# Substitutions in a minibinder against a DUF4830 domain-containing protein

Target, a DUF4830 domain-containing protein from Bacillaceae (possibly one domain of it): MKKFFFLTVCFLLITLTACSEKEQTIDMNRVSKETMITKKYLEEKGYTLVSFVGKSREVLTKEYLASIRGQQEWKVQPVKPDPFIGKAIQRVTFVVKNHPLNKQYHGEIRVTVFLYQNKVIGGTSFAPENDGAVHSLDGKND

Starting minibinder, 65 residues: MEEVIKQIAKELAKKVPGDKLYPLILRVVNRLEYEFPELEGWDEVEKIIEKEAPIAYKAEKARRQ

Co-folded model of the target and the binder:
Amino acid sequence: MKKFFFLTVCFLLITLTACSEKEQTIDMNRVSKETMITKKYLEEKGYTLVSFVGKSREVLTKEYLASIRGQQEWKVQPVKPDPFIGKAIQRVTFVVKNHPLNKQYHGEIRVTVFLYQNKVIGGTSFAPENDGAVHSLDGKND
Amino acid sequence: MEEVIKQIAKELAKKVPGDKLYPLILRVVNRLEYEFPELEGWDEVEKIIEKEAPIAYKAEKARRQ
């Protein structure tokens, strides 16, 4: 029987290429270790994962840390960036729901988790549809 | 890219209920990161934002008079 039907099509198979709607299906065999660590971390926090947005890498140069973007992201962290200066931080972003920012903002929340050596060291969240301010990963600082 | 930033700054200046420039600058940055997740050259992008956001801010304040 081939009739599994949902408006959102979910494929939990290794055949990523056939129905690779990443926003609807996460193929566990094809995700990076950083993505898996992030997914587990966010699920343990109780957030509902809607889709995987992507990964990026940021070398914490003094120039980045002085930039508007760097200042905004690191102002809200529980730790200072100093130990990571000159090092590459991995950044993994998901769209989530049931996040603390949903008390203030409608719609989906973007959460970016910062990793160094496969450990979560911080992150950010914001509500893109409302052009919201950048907050800490859990939304408590801004 | 400069024209895109100019238009985003104009749009967001109309939406910001406060009248402070720095919050507008932050919102422009956040909008660009959202709409262009693979954007590169942020050093130059931020320079353009710092040029265009004050212009849009002043124009919107004048328009509200």

The site combines a helical stretch of the target (I68, R69, Q72, E73), neighbouring strands (R110, F126) and a loop carrying P128, the acidic D131 and G132. Helix 2 of the starting binder spans these features, while its helix 1 approaches target D131 and its helix 3 meets target I68 and R69.

All structures and outcomes are computed, not measured, with changes in binding reflecting how a predictive model rates each variant's interface. Each candidate is made from, and compared with, the best design so far, called the parent.

## 1. V16Y and Y22R

Neither V16, in a binder loop, nor Y22, in helix 2, touches the target consistently. With V16Y and Y22R, the candidate ranks better and becomes the parent. Y16 rests against target D131 and hydrogen-bonds to it and to the backbone of target N130, while R22 only grazes target I68. The tyrosine's reach and hydroxyl offer a plausible explanation, but neither substitution is tested alone.

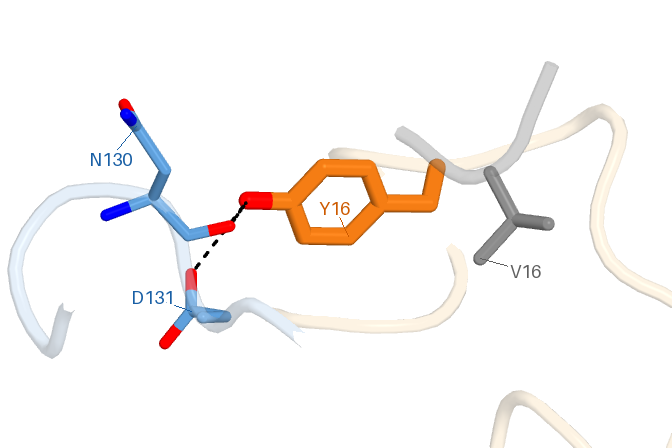
V16Y beside target N130 and D131, with the old side chain gray, the new one orange and target residues blue. Here and below, any dashes link polar atoms that lie close in one sampled model; the text goes by what most predictions agree on, which may be fewer bonds.

## 2. K15R and R27N

K15R replaces a helix 1 lysine salt-bridged to target D131, and R27N a helix 2 arginine hydrogen-bonded to that residue's backbone. The predicted loss is large, and the parent stays. The binder can no longer be placed reliably, so its contacts are unknown. Losing length and positive charge near the aspartate may matter, though either change could be responsible.

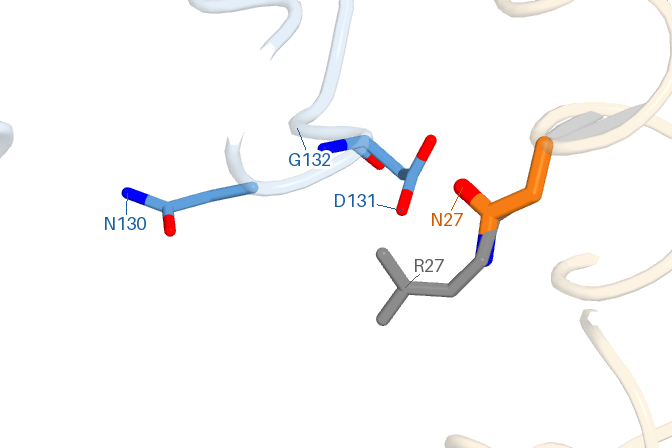
R27N near target N130, D131 and G132, with the variant superposed on the parent's pose.

## 3. R31K and E35L

In helix 2, R31 forms a salt bridge with target D131, whereas E35 has no persistent partner. The R31K and E35L candidate ranks worse and is set aside. K31 keeps the salt bridge and L35 finds no lasting contact, so the contacts leave the decline unexplained.

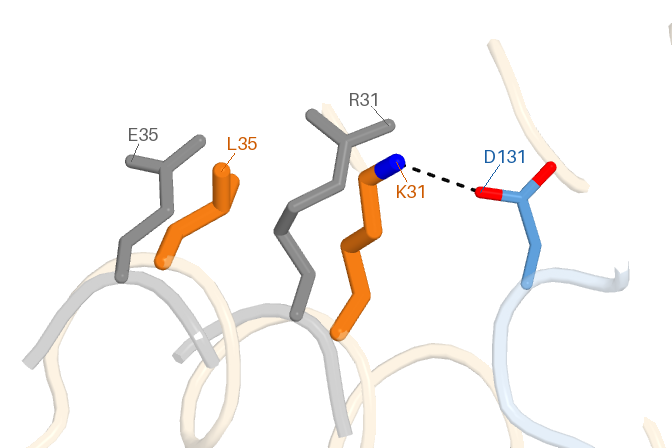
R31K and E35L, shown with target D131.

## 4. Y34Q

Y34Q removes a helix 2 ring that lies against target R110 and P128, at a position that also makes a backbone hydrogen bond with R110. The result is a predicted loss. Glutamine retains only the P128 contact, probably because a narrow amide cannot cover the surface that a flat aromatic ring does.

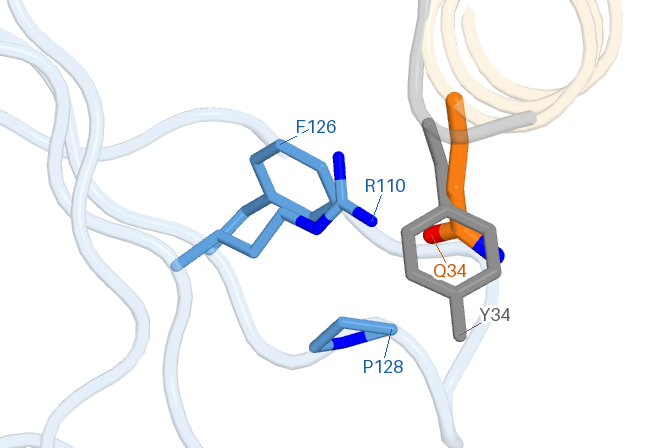
Y34Q beside target R110, F126 and P128.

## 5. I25W and N30Q

I25W and N30Q both enlarge helix 2 residues. I25 brushes target I68, while N30 touches target F126 and hydrogen-bonds to target Q72 and the G132 backbone. This candidate ranks far worse. W25 leans on target I68 and Q30 on target F126 and V134, but the asparagine's hydrogen bonds disappear, as does the bond from binder E46 to the target R69 backbone. Added bulk at either position may push polar partners out of register.

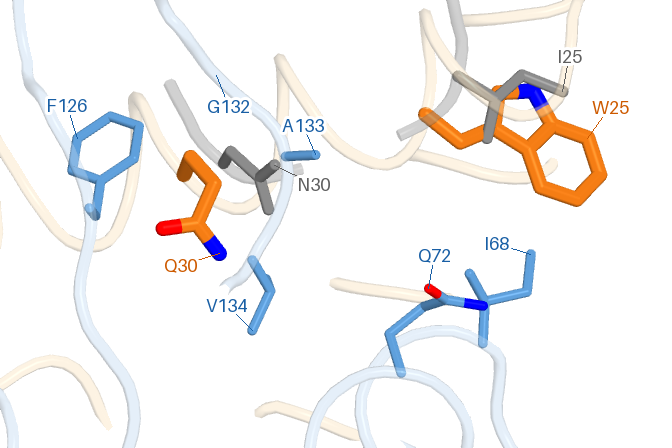
N30Q and I25W among target I68, Q72, F126, G132 and V134.

## 6. E50I

E50I puts a hydrophobic residue in helix 3, where glutamate only skims target I68. The ranking is essentially unchanged, and the parent is retained. I50 does settle against I68, suggesting that extra nonpolar contact from this position adds little.

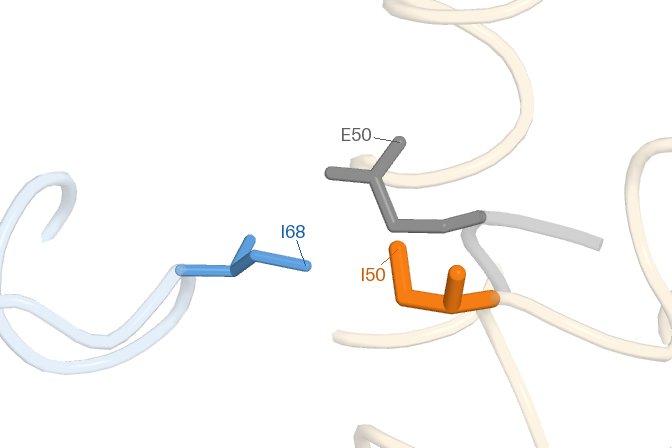
E50I next to target I68.

## 7. R27K

R27K keeps the positive charge of the helix 2 residue that hydrogen-bonds to the backbone of target D131. A large predicted gain follows, making this the new parent. K27 lies against D131 without that bond, and binder V29 loses contact with target I68. The slimmer lysine may fit beside the acidic loop more easily, although the contacts alone do not explain so large a gain.

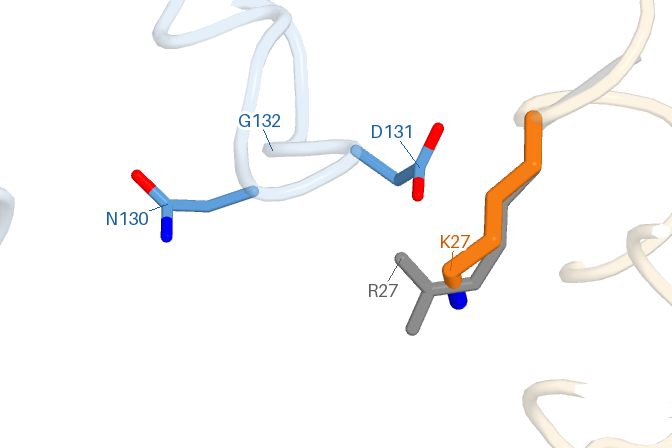
R27K beside target N130, D131 and G132.

## 8. K27A

K27A cuts the lysine lying against target D131 back to a methyl group. The candidate ranks far worse. A27 scarcely reaches D131, and new contacts from binder L26 and V29 to target Q72 and I68, respectively, do not compensate. Taken with the arginine result, this suggests that position 27 needs lysine's particular combination of reach, charge and shape.

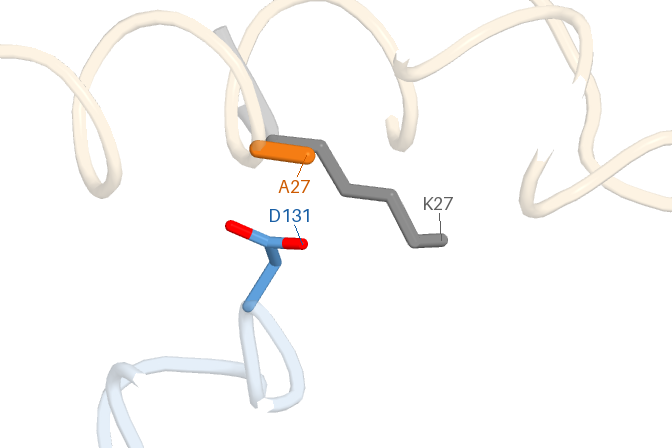
K27A, shown with target D131.

## 9. R31E

R31E reverses the charge of the helix 2 residue salt-bridged to target D131. It brings a large predicted loss. No dependable arrangement of the complex emerges, and a likely cause is that an attraction to D131 has become a repulsion between carboxylates.

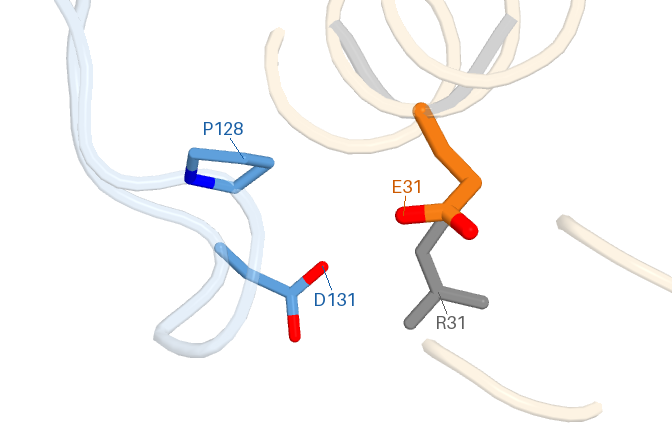
R31E near target P128 and D131, with the variant overlaid on the parent's pose.

## 10. E33Y

E33Y replaces a helix 2 glutamate that forms a salt bridge with target R69 but sits near the like-charged target E73. The variant ranks far below the parent. Y33 hydrogen-bonds to target E58, E73 and R91 and still touches R69, without the salt bridge. Binder Y34 trades target R110 for E73 and V134, and binder V29 replaces I25 against target I68. The new bonds apparently cannot offset the lost charge pair and rearranged neighbours.

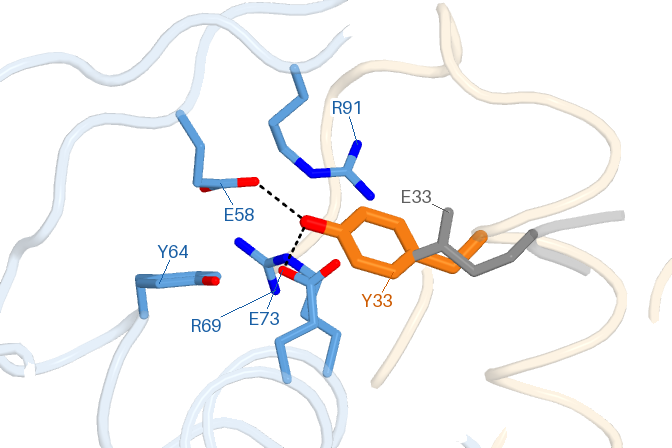
E33Y among target E58, Y64, R69, E73 and R91.

## 11. L12I

L12, in helix 1, makes only glancing contact with target D131. Its isomeric substitution, L12I, ranks worse. I12 touches D131 just as lightly, while binder L26 gains target Q72 and binder V29 gains target I68. These contacts do not account for the result; isoleucine's β-branch may suit the helix less well.

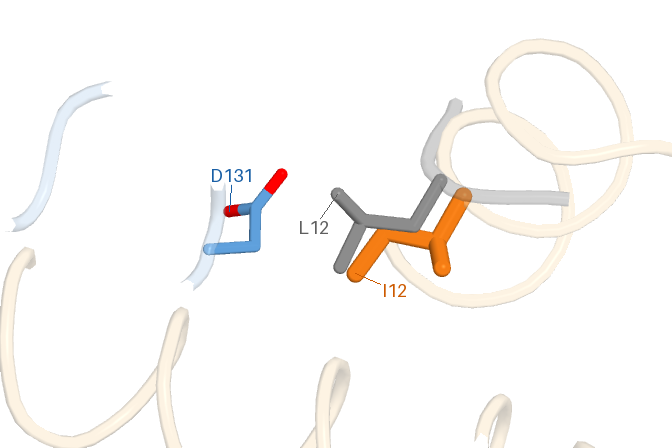
L12I near target D131.

## 12. R31M and E38S

R31M neutralises a salt-bridge partner of target D131, and E38S shortens a binder loop residue hydrogen-bonded to the backbone of target K55. Together they give a large predicted loss. The binder's placement becomes uncertain, as with R31E. This fits a need for positive charge at position 31, though E38S may contribute.

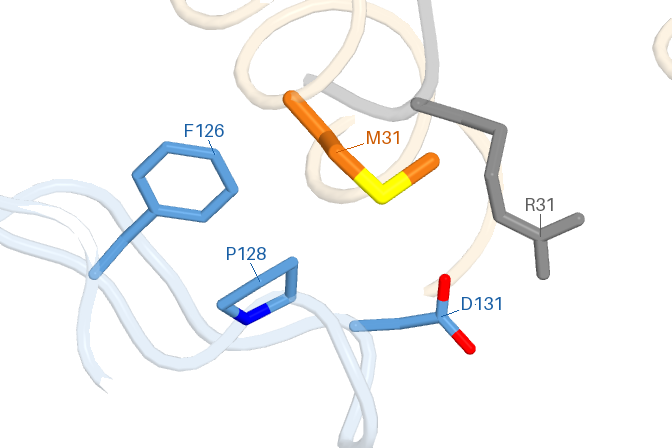
R31M near target F126, P128 and D131, with the variant superposed on the parent's pose.

## 13. R22N and E46H

R22N alters a helix 2 residue at the fringe of target I68. E46H replaces a helix 3 glutamate that lies against target S67 and I68 and hydrogen-bonds to the backbone of I68 and R69. The pair ranks worse. N22 remains marginal, and H46 touches S67 and R69 without those bonds. Binder L26 gains target I68 and Q72, binder E40 bonds to the target R57 backbone, and binder E50 leaves I68. Histidine may fit poorly here, but its effect cannot be separated from that of R22N.

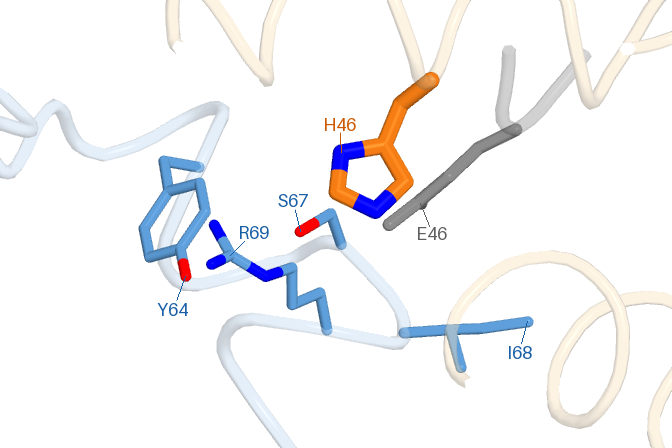
E46H beside target Y64, S67, I68 and R69.

## 14. Y34K

In the parent, Y34 of helix 2 covers target R110, F126 and P128 and makes a backbone hydrogen bond with R110. Y34K ranks far worse. Lysine keeps F126 and P128 and bonds to the P128 backbone, but loses R110; binder L26 gains target Q72. As with glutamine, the missing ring probably matters, and a positive charge near R110 may add to the cost.

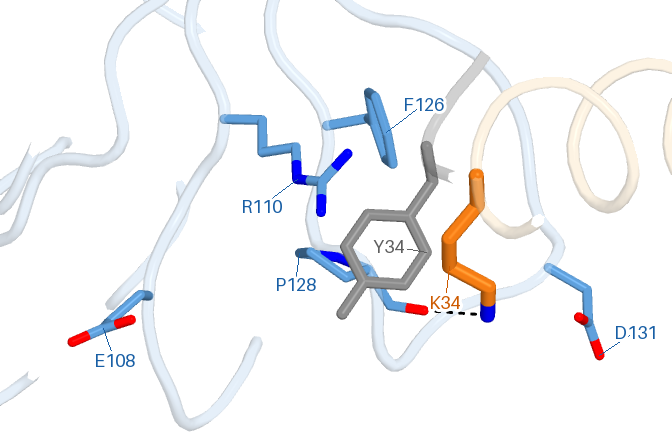
Y34K among target E108, R110, F126, P128 and D131.

## 15. E38H and E46D

E38H and E46D replace glutamates that hydrogen-bond to the target backbone, the loop residue at K55 and the helix 3 residue at I68 and R69. The outcome is a large predicted loss. H38 only skims target V53, G54 and K55, and D46 hardly reaches target S67. Binder L26 takes over from E50 against target I68. Loosening both patches at once is a plausible cause, with each one's share unknown.

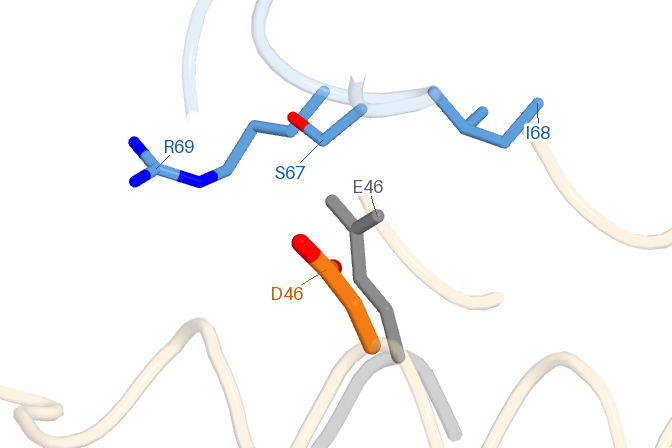
E46D beside target S67, I68 and R69.

## 16. Y16T

Y16T shrinks the loop tyrosine that rests on and hydrogen-bonds to target D131. This candidate ranks far worse. T16 makes no consistent contact, and binder K27 also loses D131. Threonine has a hydroxyl but, like the original valine, seems too short, which supports a role for tyrosine in the gain of candidate 1.

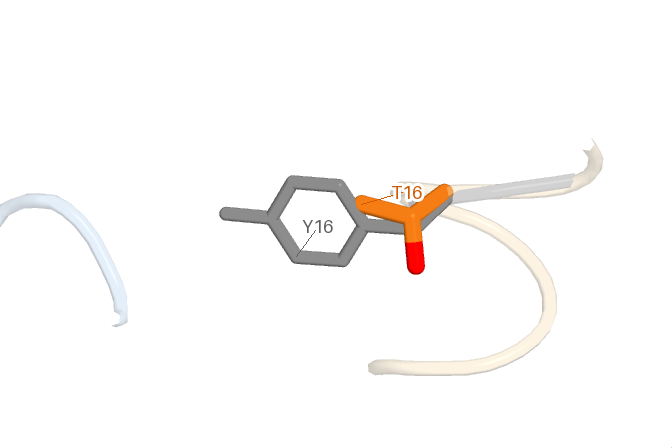
Y16T, with the parent binder overlaid on the new pose and no target residue near enough to draw.

## 17. E46I

E46I makes a nonpolar residue of the helix 3 glutamate that contacts target S67 and I68 and bonds to the I68 and R69 backbone. The candidate ranks better and is carried forward. I46 itself only brushes I68 and R69, but binder R22 and L26 now rest on I68, L26 meets target Q72, and binder E50 leaves I68. Isoleucine may avoid the cost of burying a polar group and let helix 2 settle. This is tentative, since the L26 contacts also appear in poorer candidates.

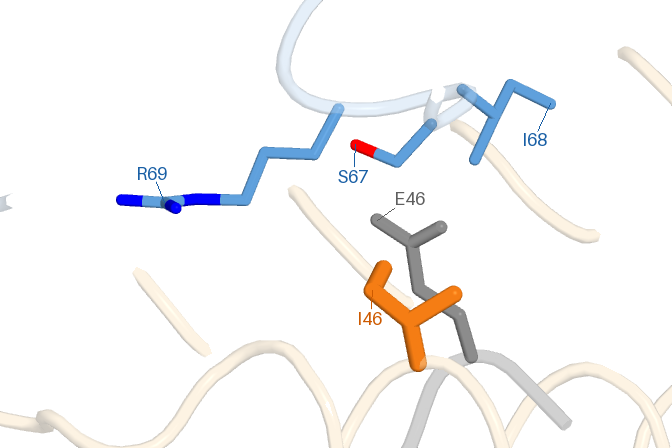
E46I beside target S67, I68 and R69.

## The resulting design and the target's preferences

Candidate 17 is the best overall. It carries V16Y, Y22R, R27K and E46I, ranks far better than the start, and has a confidently predicted interface.

Final sequence: MEEVIKQIAKELAKKYPGDKLRPLILKVVNRLEYEFPELEGWDEVIKIIEKEAPIAYKAEKARRQ

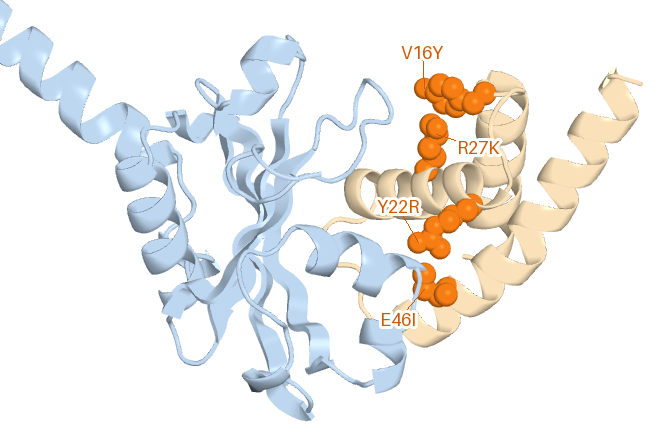
The final complex, with the target pale blue, the binder pale orange and side chains that differ from the start as orange spheres.

The predictions favor surrounding target D131 with binder K15, Y16, K27 and R31. Position 16 does best with a long, hydrogen-bonding aromatic, and position 27 with lysine over arginine or alanine. Position 31 appears to need positive charge, and no candidate replacing its arginine matches its parent.

Along binder helix 2, they favor tyrosine at 34 against target R110 and P128, and glutamate at 33, which pairs with target R69 and R91 in the final model. The compact amide of binder N30 and the loop glutamate E38 also seem worth keeping, although that evidence comes from paired substitutions. Around target I68, which binder R22, I25 and L26 cover, isoleucine is preferred to glutamate at binder position 46 but makes no clear difference at 50.

The predictions argue against an acid at binder position 31, short side chains at 16 or 27, removal of the ring at 34, and isoleucine at 12. They also caution against choosing substitutions by hydrogen bonds alone: E33Y adds them and ranks far worse, whereas R27K and E46I give them up and bring predicted gains.